Substitutions in a minibinder against a Gemmatimonas DUF1801 protein

An arginine on a loop, beside a sheet bearing tyrosines and a tryptophan, marked this site on a DUF1801 domain-containing protein from Gemmatimonas sp. The binder was a helical protein of 63 residues. All structures and outcomes here were computed, and none was measured.

Target sequence: MIITSRIEVRMAEPKTQPTTESLTSYLSRIDDPARRADCAAIAEIMTKVTKKPAVIWGTAIVGFDTYKMEYANGKTGDWPVLAFAARKNDVTLYLSKTVMDEEDLAATLGKAKQEGGCLHIKKLTDVNLKALQQLCARTAKGKEA

Starting binder: DLRKDVVEEIRRLAKENGDPSLYKYEEIVMKNGSKKALKELKSIASSKYPGLYSLVEEVIESL

That arginine was the target's R87. The binder's fourth helix ran past it and across the strand residues I61, M69, W79 and Y94. Its first helix lay against the target's A12–K15 loop and Y71, and its third reached the target's E115 and G117. Each variant was made from the best design so far and compared with it.

1. Predicted binding by the N17D/K42F/S46G variant fell far behind that of the starting design. Binder N17 had rested on target Y71, K42 had formed a salt bridge with target E115, and S46 had hydrogen-bonded, backbone to backbone, with target G117. The variant had no reliable placement. Removing the lysine's charge or loosening the helix with glycine could have contributed, but the substitutions were not separated.

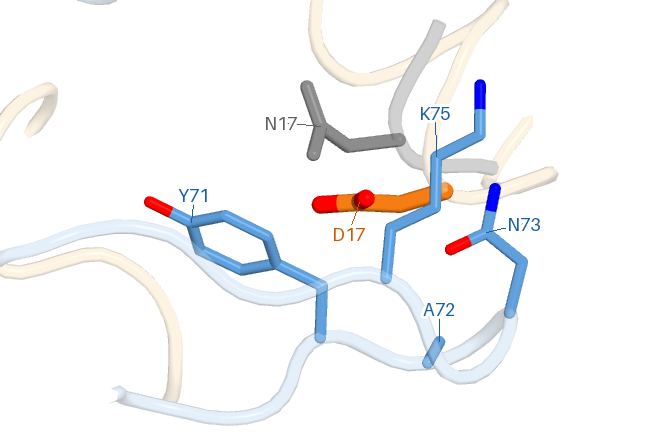
N17D beside target Y71, A72, N73 and K75, with the old side chain gray, the new one orange and the target's residues blue. Dashes in these pictures mark polar contacts in a single prediction; some don't hold up in repeat predictions, and the text doesn't count them.

2. E16M/Y23R/S54D came next, and predicted affinity was maintained. Binder M16 lay against target Y71, N73 and K75, while position 23 stayed off the interface. D54 replaced the serine's hydrogen bonds to target R87 with a salt bridge. Elsewhere, binder K42 lost its bridge to target E115, so gains and losses may have cancelled. The starting design was kept.

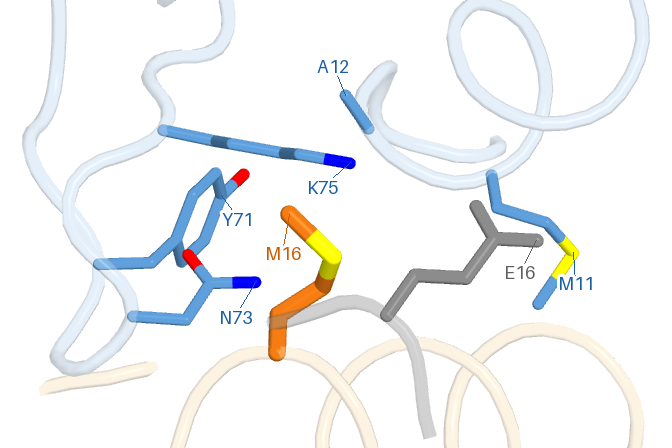
E16M with target A12, Y71, N73 and K75.

3. L13M/K42Y/E61I gave a much worse binder in the prediction. Binder L13 had touched target Y71, and E61 had leaned on target R87 and hydrogen-bonded to the backbone of K88. Isoleucine could not supply that side-chain bond, nor tyrosine the salt bridge from binder K42 to target E115. The complex was too uncertain to show which mattered.

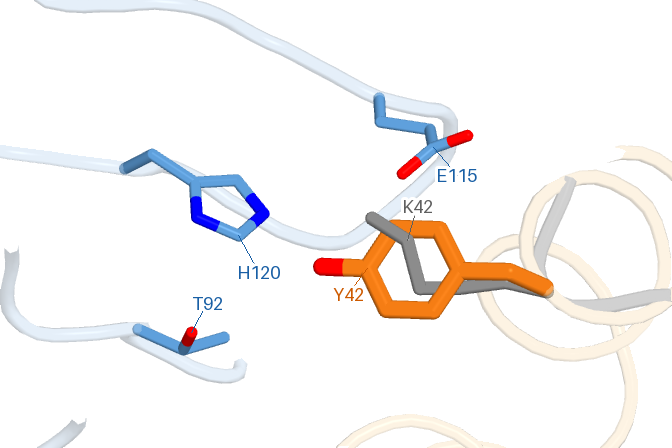
K42Y, laid onto the earlier design's pose, with target T92, E115 and H120.

4. Modelled binding by the D5Q/K42L/Y49M variant trailed that of the starting design. Binder Q5 still touched target K15 but made no salt bridge, L42 only grazed target E115, and M49 gave up the tyrosine's contact with target Y71. Every replacement of K42 had now accompanied a decline, suggesting that its positive charge was useful, although it was never changed alone.

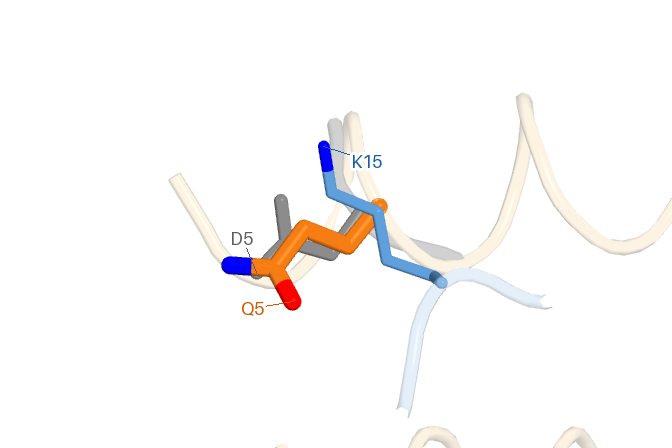
D5Q next to target K15.

5. With E8M/R12N/L55M, predicted affinity held level. Binder M8 lost the glutamate's salt bridge to target K15, and the short N12 scarcely reached the target's A12–P14 stretch, where arginine had rested. Binder M55 moved into contact with target K15, and binder E16 paired with target K75, perhaps in compensation. The substitutions were not retained.

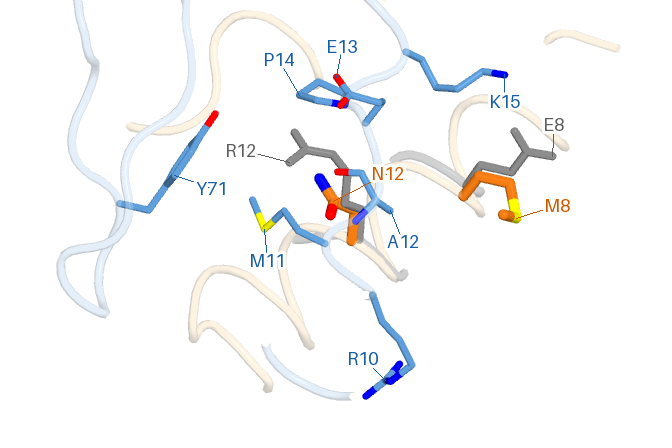
R12N and E8M along target A12, E13, P14 and K15, with Y71 nearby.

6. R12F produced a better predicted binder. The phenylalanine kept the arginine's contacts with target A12, E13 and P14 and also reached target Y71. Binder E9 settled against target P14, while binder Y49 left target Y71. A flat, nonpolar ring plausibly suited the proline and tyrosine surfaces better than a flexible, charged chain. This became the best design so far.

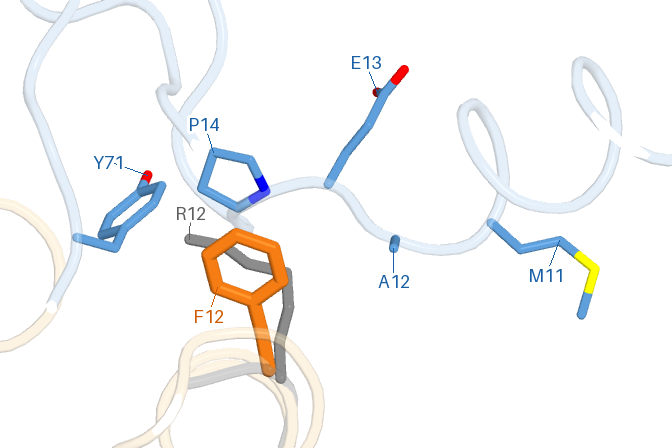
R12F among target A12, E13, P14 and Y71.

7. Predicted binding by the E61R variant dropped far below that of the R12F design. The binder's glutamate had lain against target R87 and K88, hydrogen-bonding to the K88 backbone, whereas arginine made no lasting contact. Binder E57 also lost its bonds to target R87 and T92, although E58 picked up a bridge to R87. A positive charge facing two basic residues probably unsettled this end of the helix.

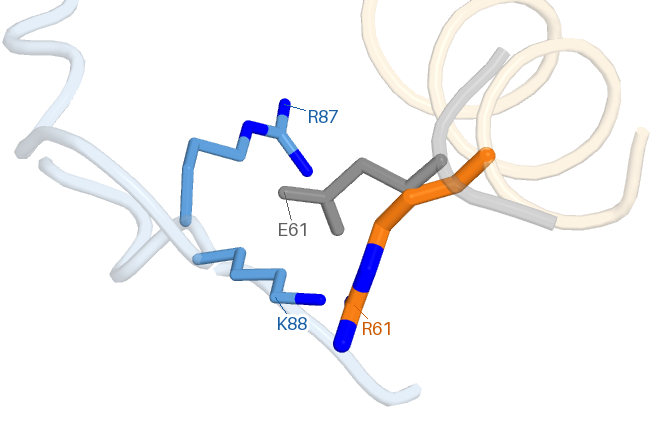
E61R opposite target R87 and K88.

8. For L13H/Y53K/E57S, expected affinity worsened sharply, and no dependable complex emerged. Binder Y53 had rested on target Y94, E115 and C118 and hydrogen-bonded to E115 and H120. Binder E57 had linked target R87 and T92, and L13 had touched target Y71. Losing a ring, an acid and a nonpolar contact together left the cause unresolved.

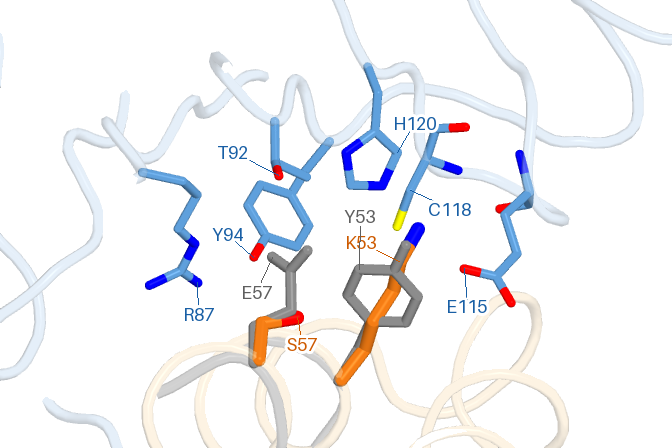
Y53K and E57S, laid onto the earlier design's pose, with target R87, T92, Y94, E115, C118 and H120.

9. E9Q/G51H/S54Q made a worse binder by prediction. Binder Q9 kept a hydrogen bond to the backbone of target K15 but left P14. H51 added contacts with target P14, M69, W79 and D78, and Q54 bonded to target T16 instead of R87. Binder P50 lost touch with target Y94, so the larger side chains may have shifted the fourth helix despite their new contacts.

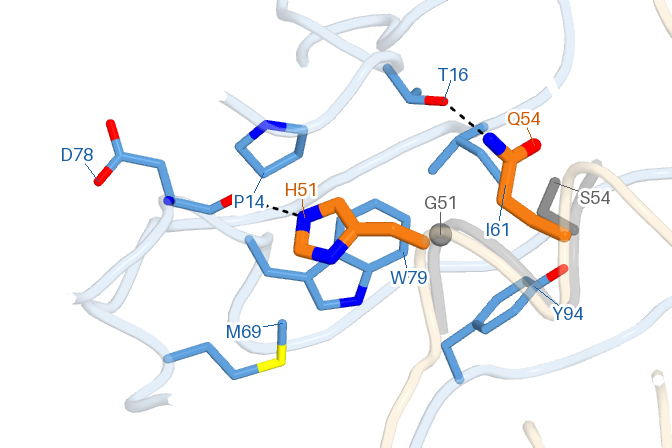
S54Q and G51H with target P14, T16, I61, M69, D78, W79 and Y94.

10. Computed binding by the E9T/F12Q/E16I variant fell short of that of the R12F design. Binder T9 lost the hydrogen bond to target K15, and Q12 kept only target P14 of the ring's partners. I16 touched the target's E8 and K75 and preserved its backbone bonds. Loss of the ring was a likely contributor, given the gain when it was introduced.

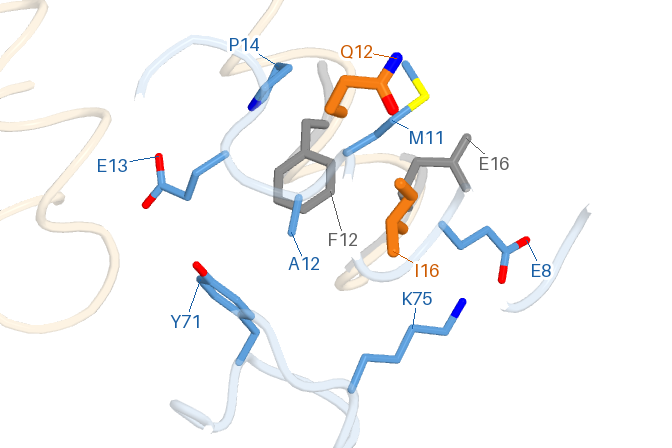
E16I and F12Q with target E8, A12, P14, Y71 and K75.

11. S54F left predicted affinity about where it was. The binder's serine had touched target I61 and Y94 and hydrogen-bonded to R87, while phenylalanine lay on target A60, I61 and A85. Binder E58 and E61 formed salt bridges to target R87, possibly making up for the serine's bonds. The position evidently had room for a ring, but serine was kept.

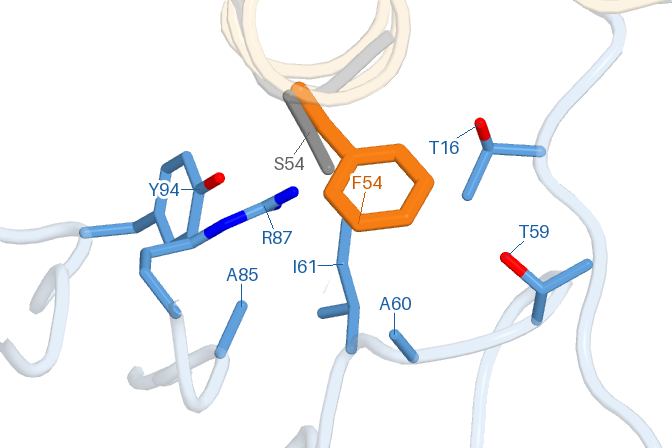
S54F with target A60, I61, A85, R87 and Y94.

12. F12D/G18A/L55F yielded a weaker modelled binder. Binder D12 merely brushed target E13, a like charge, and abandoned the ring's other contacts. A18 made no stable contact, and F55 touched target K15 as leucine had. Binder D5 and E9 also lost packing on the same target loop, which pointed toward position 12 without isolating it.

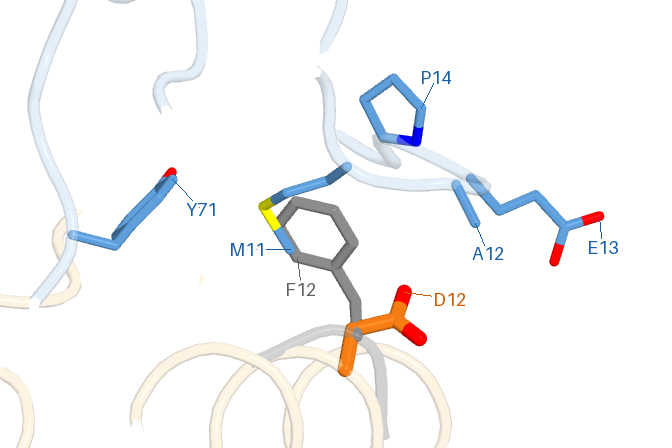
F12D facing target A12, E13, P14 and Y71.

13. Predicted binding by the N17Y/Y53L/L55N variant lagged far behind that of the R12F design. Binder N17 had touched target Y71 and made backbone bonds with A72 and N73, and L55 had rested on target K15. Leucine at 53 lacked a hydroxyl to bond with target E115 and H120. With the variant's position on the target uncertain, no one substitution could be blamed.

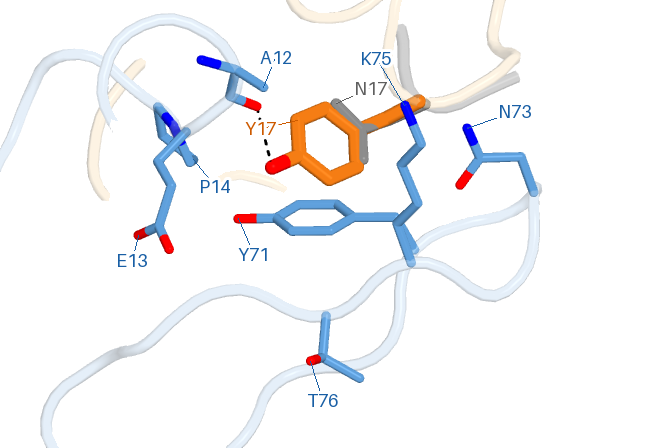
N17Y near target Y71, N73 and K75.

14. With F12Y/G18E/L63Q, predicted affinity declined steeply. Binder Y12 kept the phenylalanine's contacts and added a hydrogen bond to target Y71. E18 only skimmed target N73, and Q63 stayed clear of the target. These contacts did not explain the decline. Replacing a loop glycine may have strained the binder, but a cost from the new hydroxyl could not be excluded.

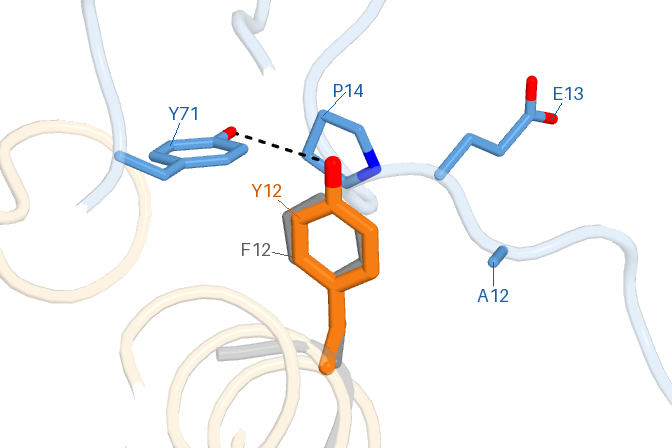
F12Y among target A12, E13, P14 and Y71.

15. E58R brought no real change in predicted binding and was not adopted. The binder's arginine kept the hydrogen bond to target T59, gave up contact with A60 and sat close to the like charge of R87. Charge reversal was tolerated here, unlike at binder position 61, perhaps because the existing hydrogen bond survived.

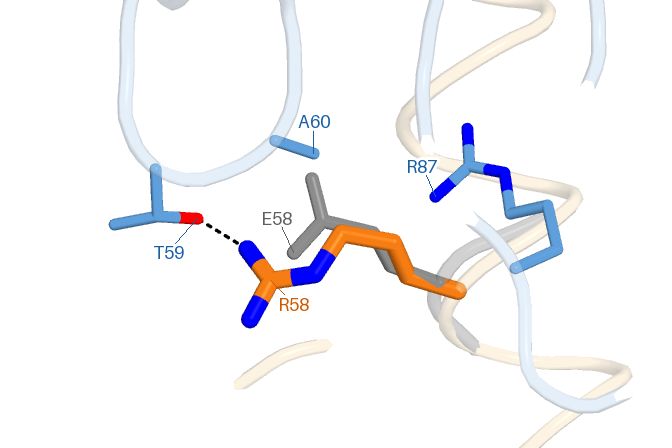
E58R with target T59, A60 and R87.

16. Modelled binding by the D5E variant resembled that of the R12F design. The longer acid still touched target K15 but no longer formed the salt bridge, suggesting that this ion pair contributed little by itself. The binder kept its aspartate.

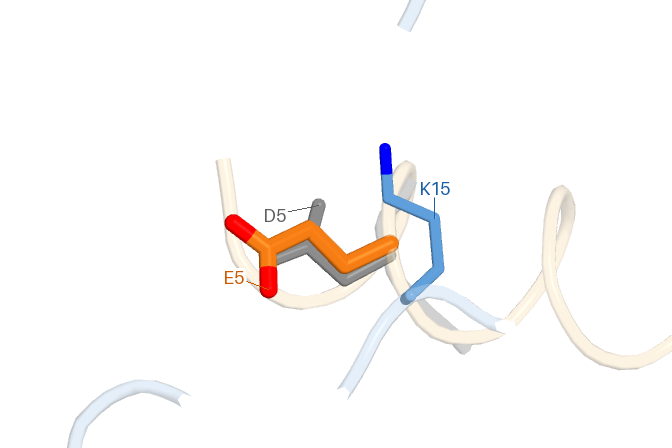
D5E next to target K15.

17. For N17D/I28M/E58D, predicted affinity improved. Binder D17 stayed on target Y71 and hydrogen-bonded to the backbone of A72, while neighbouring E16 gained contact with target Y71 and hydrogen bonds to N73. D58 exchanged target T59 and A60 for a salt bridge with R87, and M28 lay outside the interface. Credit could not be divided, but N17D, also present in variant 1, was evidently acceptable in this setting. All three substitutions were carried forward.

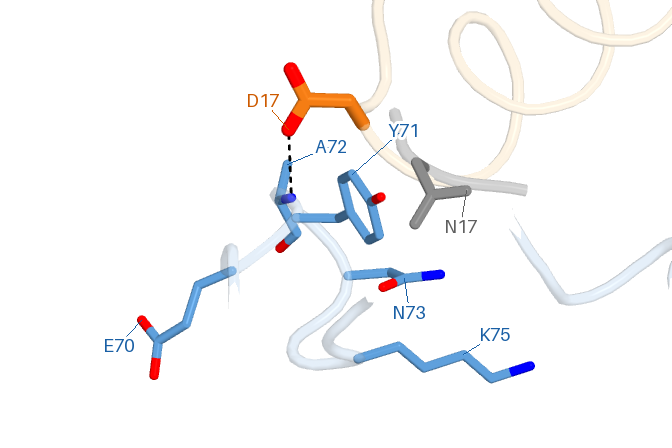
N17D beside target Y71, A72, N73 and K75.

18. Y53M gave a poorer predicted binder than variant 17. Methionine held on to target C118 but lost the tyrosine's packing on Y94 and E115 and its hydrogen bonds to E115 and H120. This single substitution suggested that the spot suited a ring with a polar tip, in keeping with the declines in variants carrying lysine or leucine there.

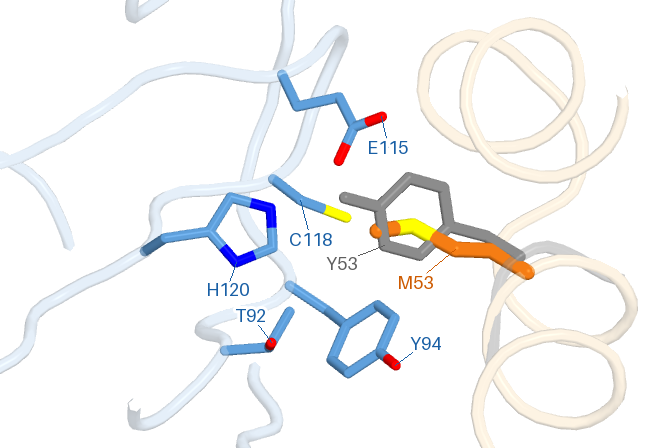
Y53M with target Y94, E115, C118 and H120.

The best design overall was variant 17, which carried R12F/N17D/I28M/E58D. Its modelled interface was confident, and its predicted binding far surpassed that of the start.

Final binder: DLRKDVVEEIRFLAKEDGDPSLYKYEEMVMKNGSKKALKELKSIASSKYPGLYSLVEDVIESL

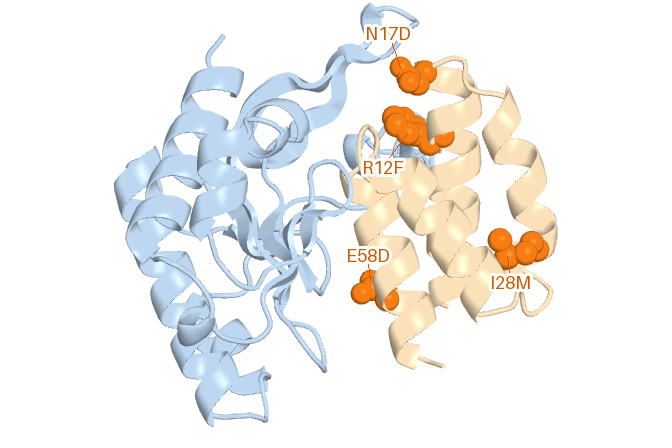
The whole final complex, with the target pale blue, the binder pale orange and the side chains that differ from the start as orange spheres.

The predictions favored phenylalanine at binder position 12, against target P14 and Y71, and tyrosine at 53, packing on target Y94 and bonding to E115 and H120. They also favored glutamate at 61, facing target R87 and K88. Single substitutions supported each of these choices. Support was less direct for binder E57 and D58 around target R87, K42 opposite target E115, S46 beside target G117, and L13 and D17 near target Y71, since these came from combined substitutions. Binder P50, lying on target M69, W79 and Y94, was never varied. Positions 5, 54 and 58 accepted some alternatives with little predicted effect.

The clearest things to avoid were a positive charge at binder position 61 and loss of the tyrosine at 53. More tentatively, the predictions disfavored trading F12 for a polar residue, removing the charge at 42, and replacing the glycines at 18 and 51, even when the new side chain added contacts.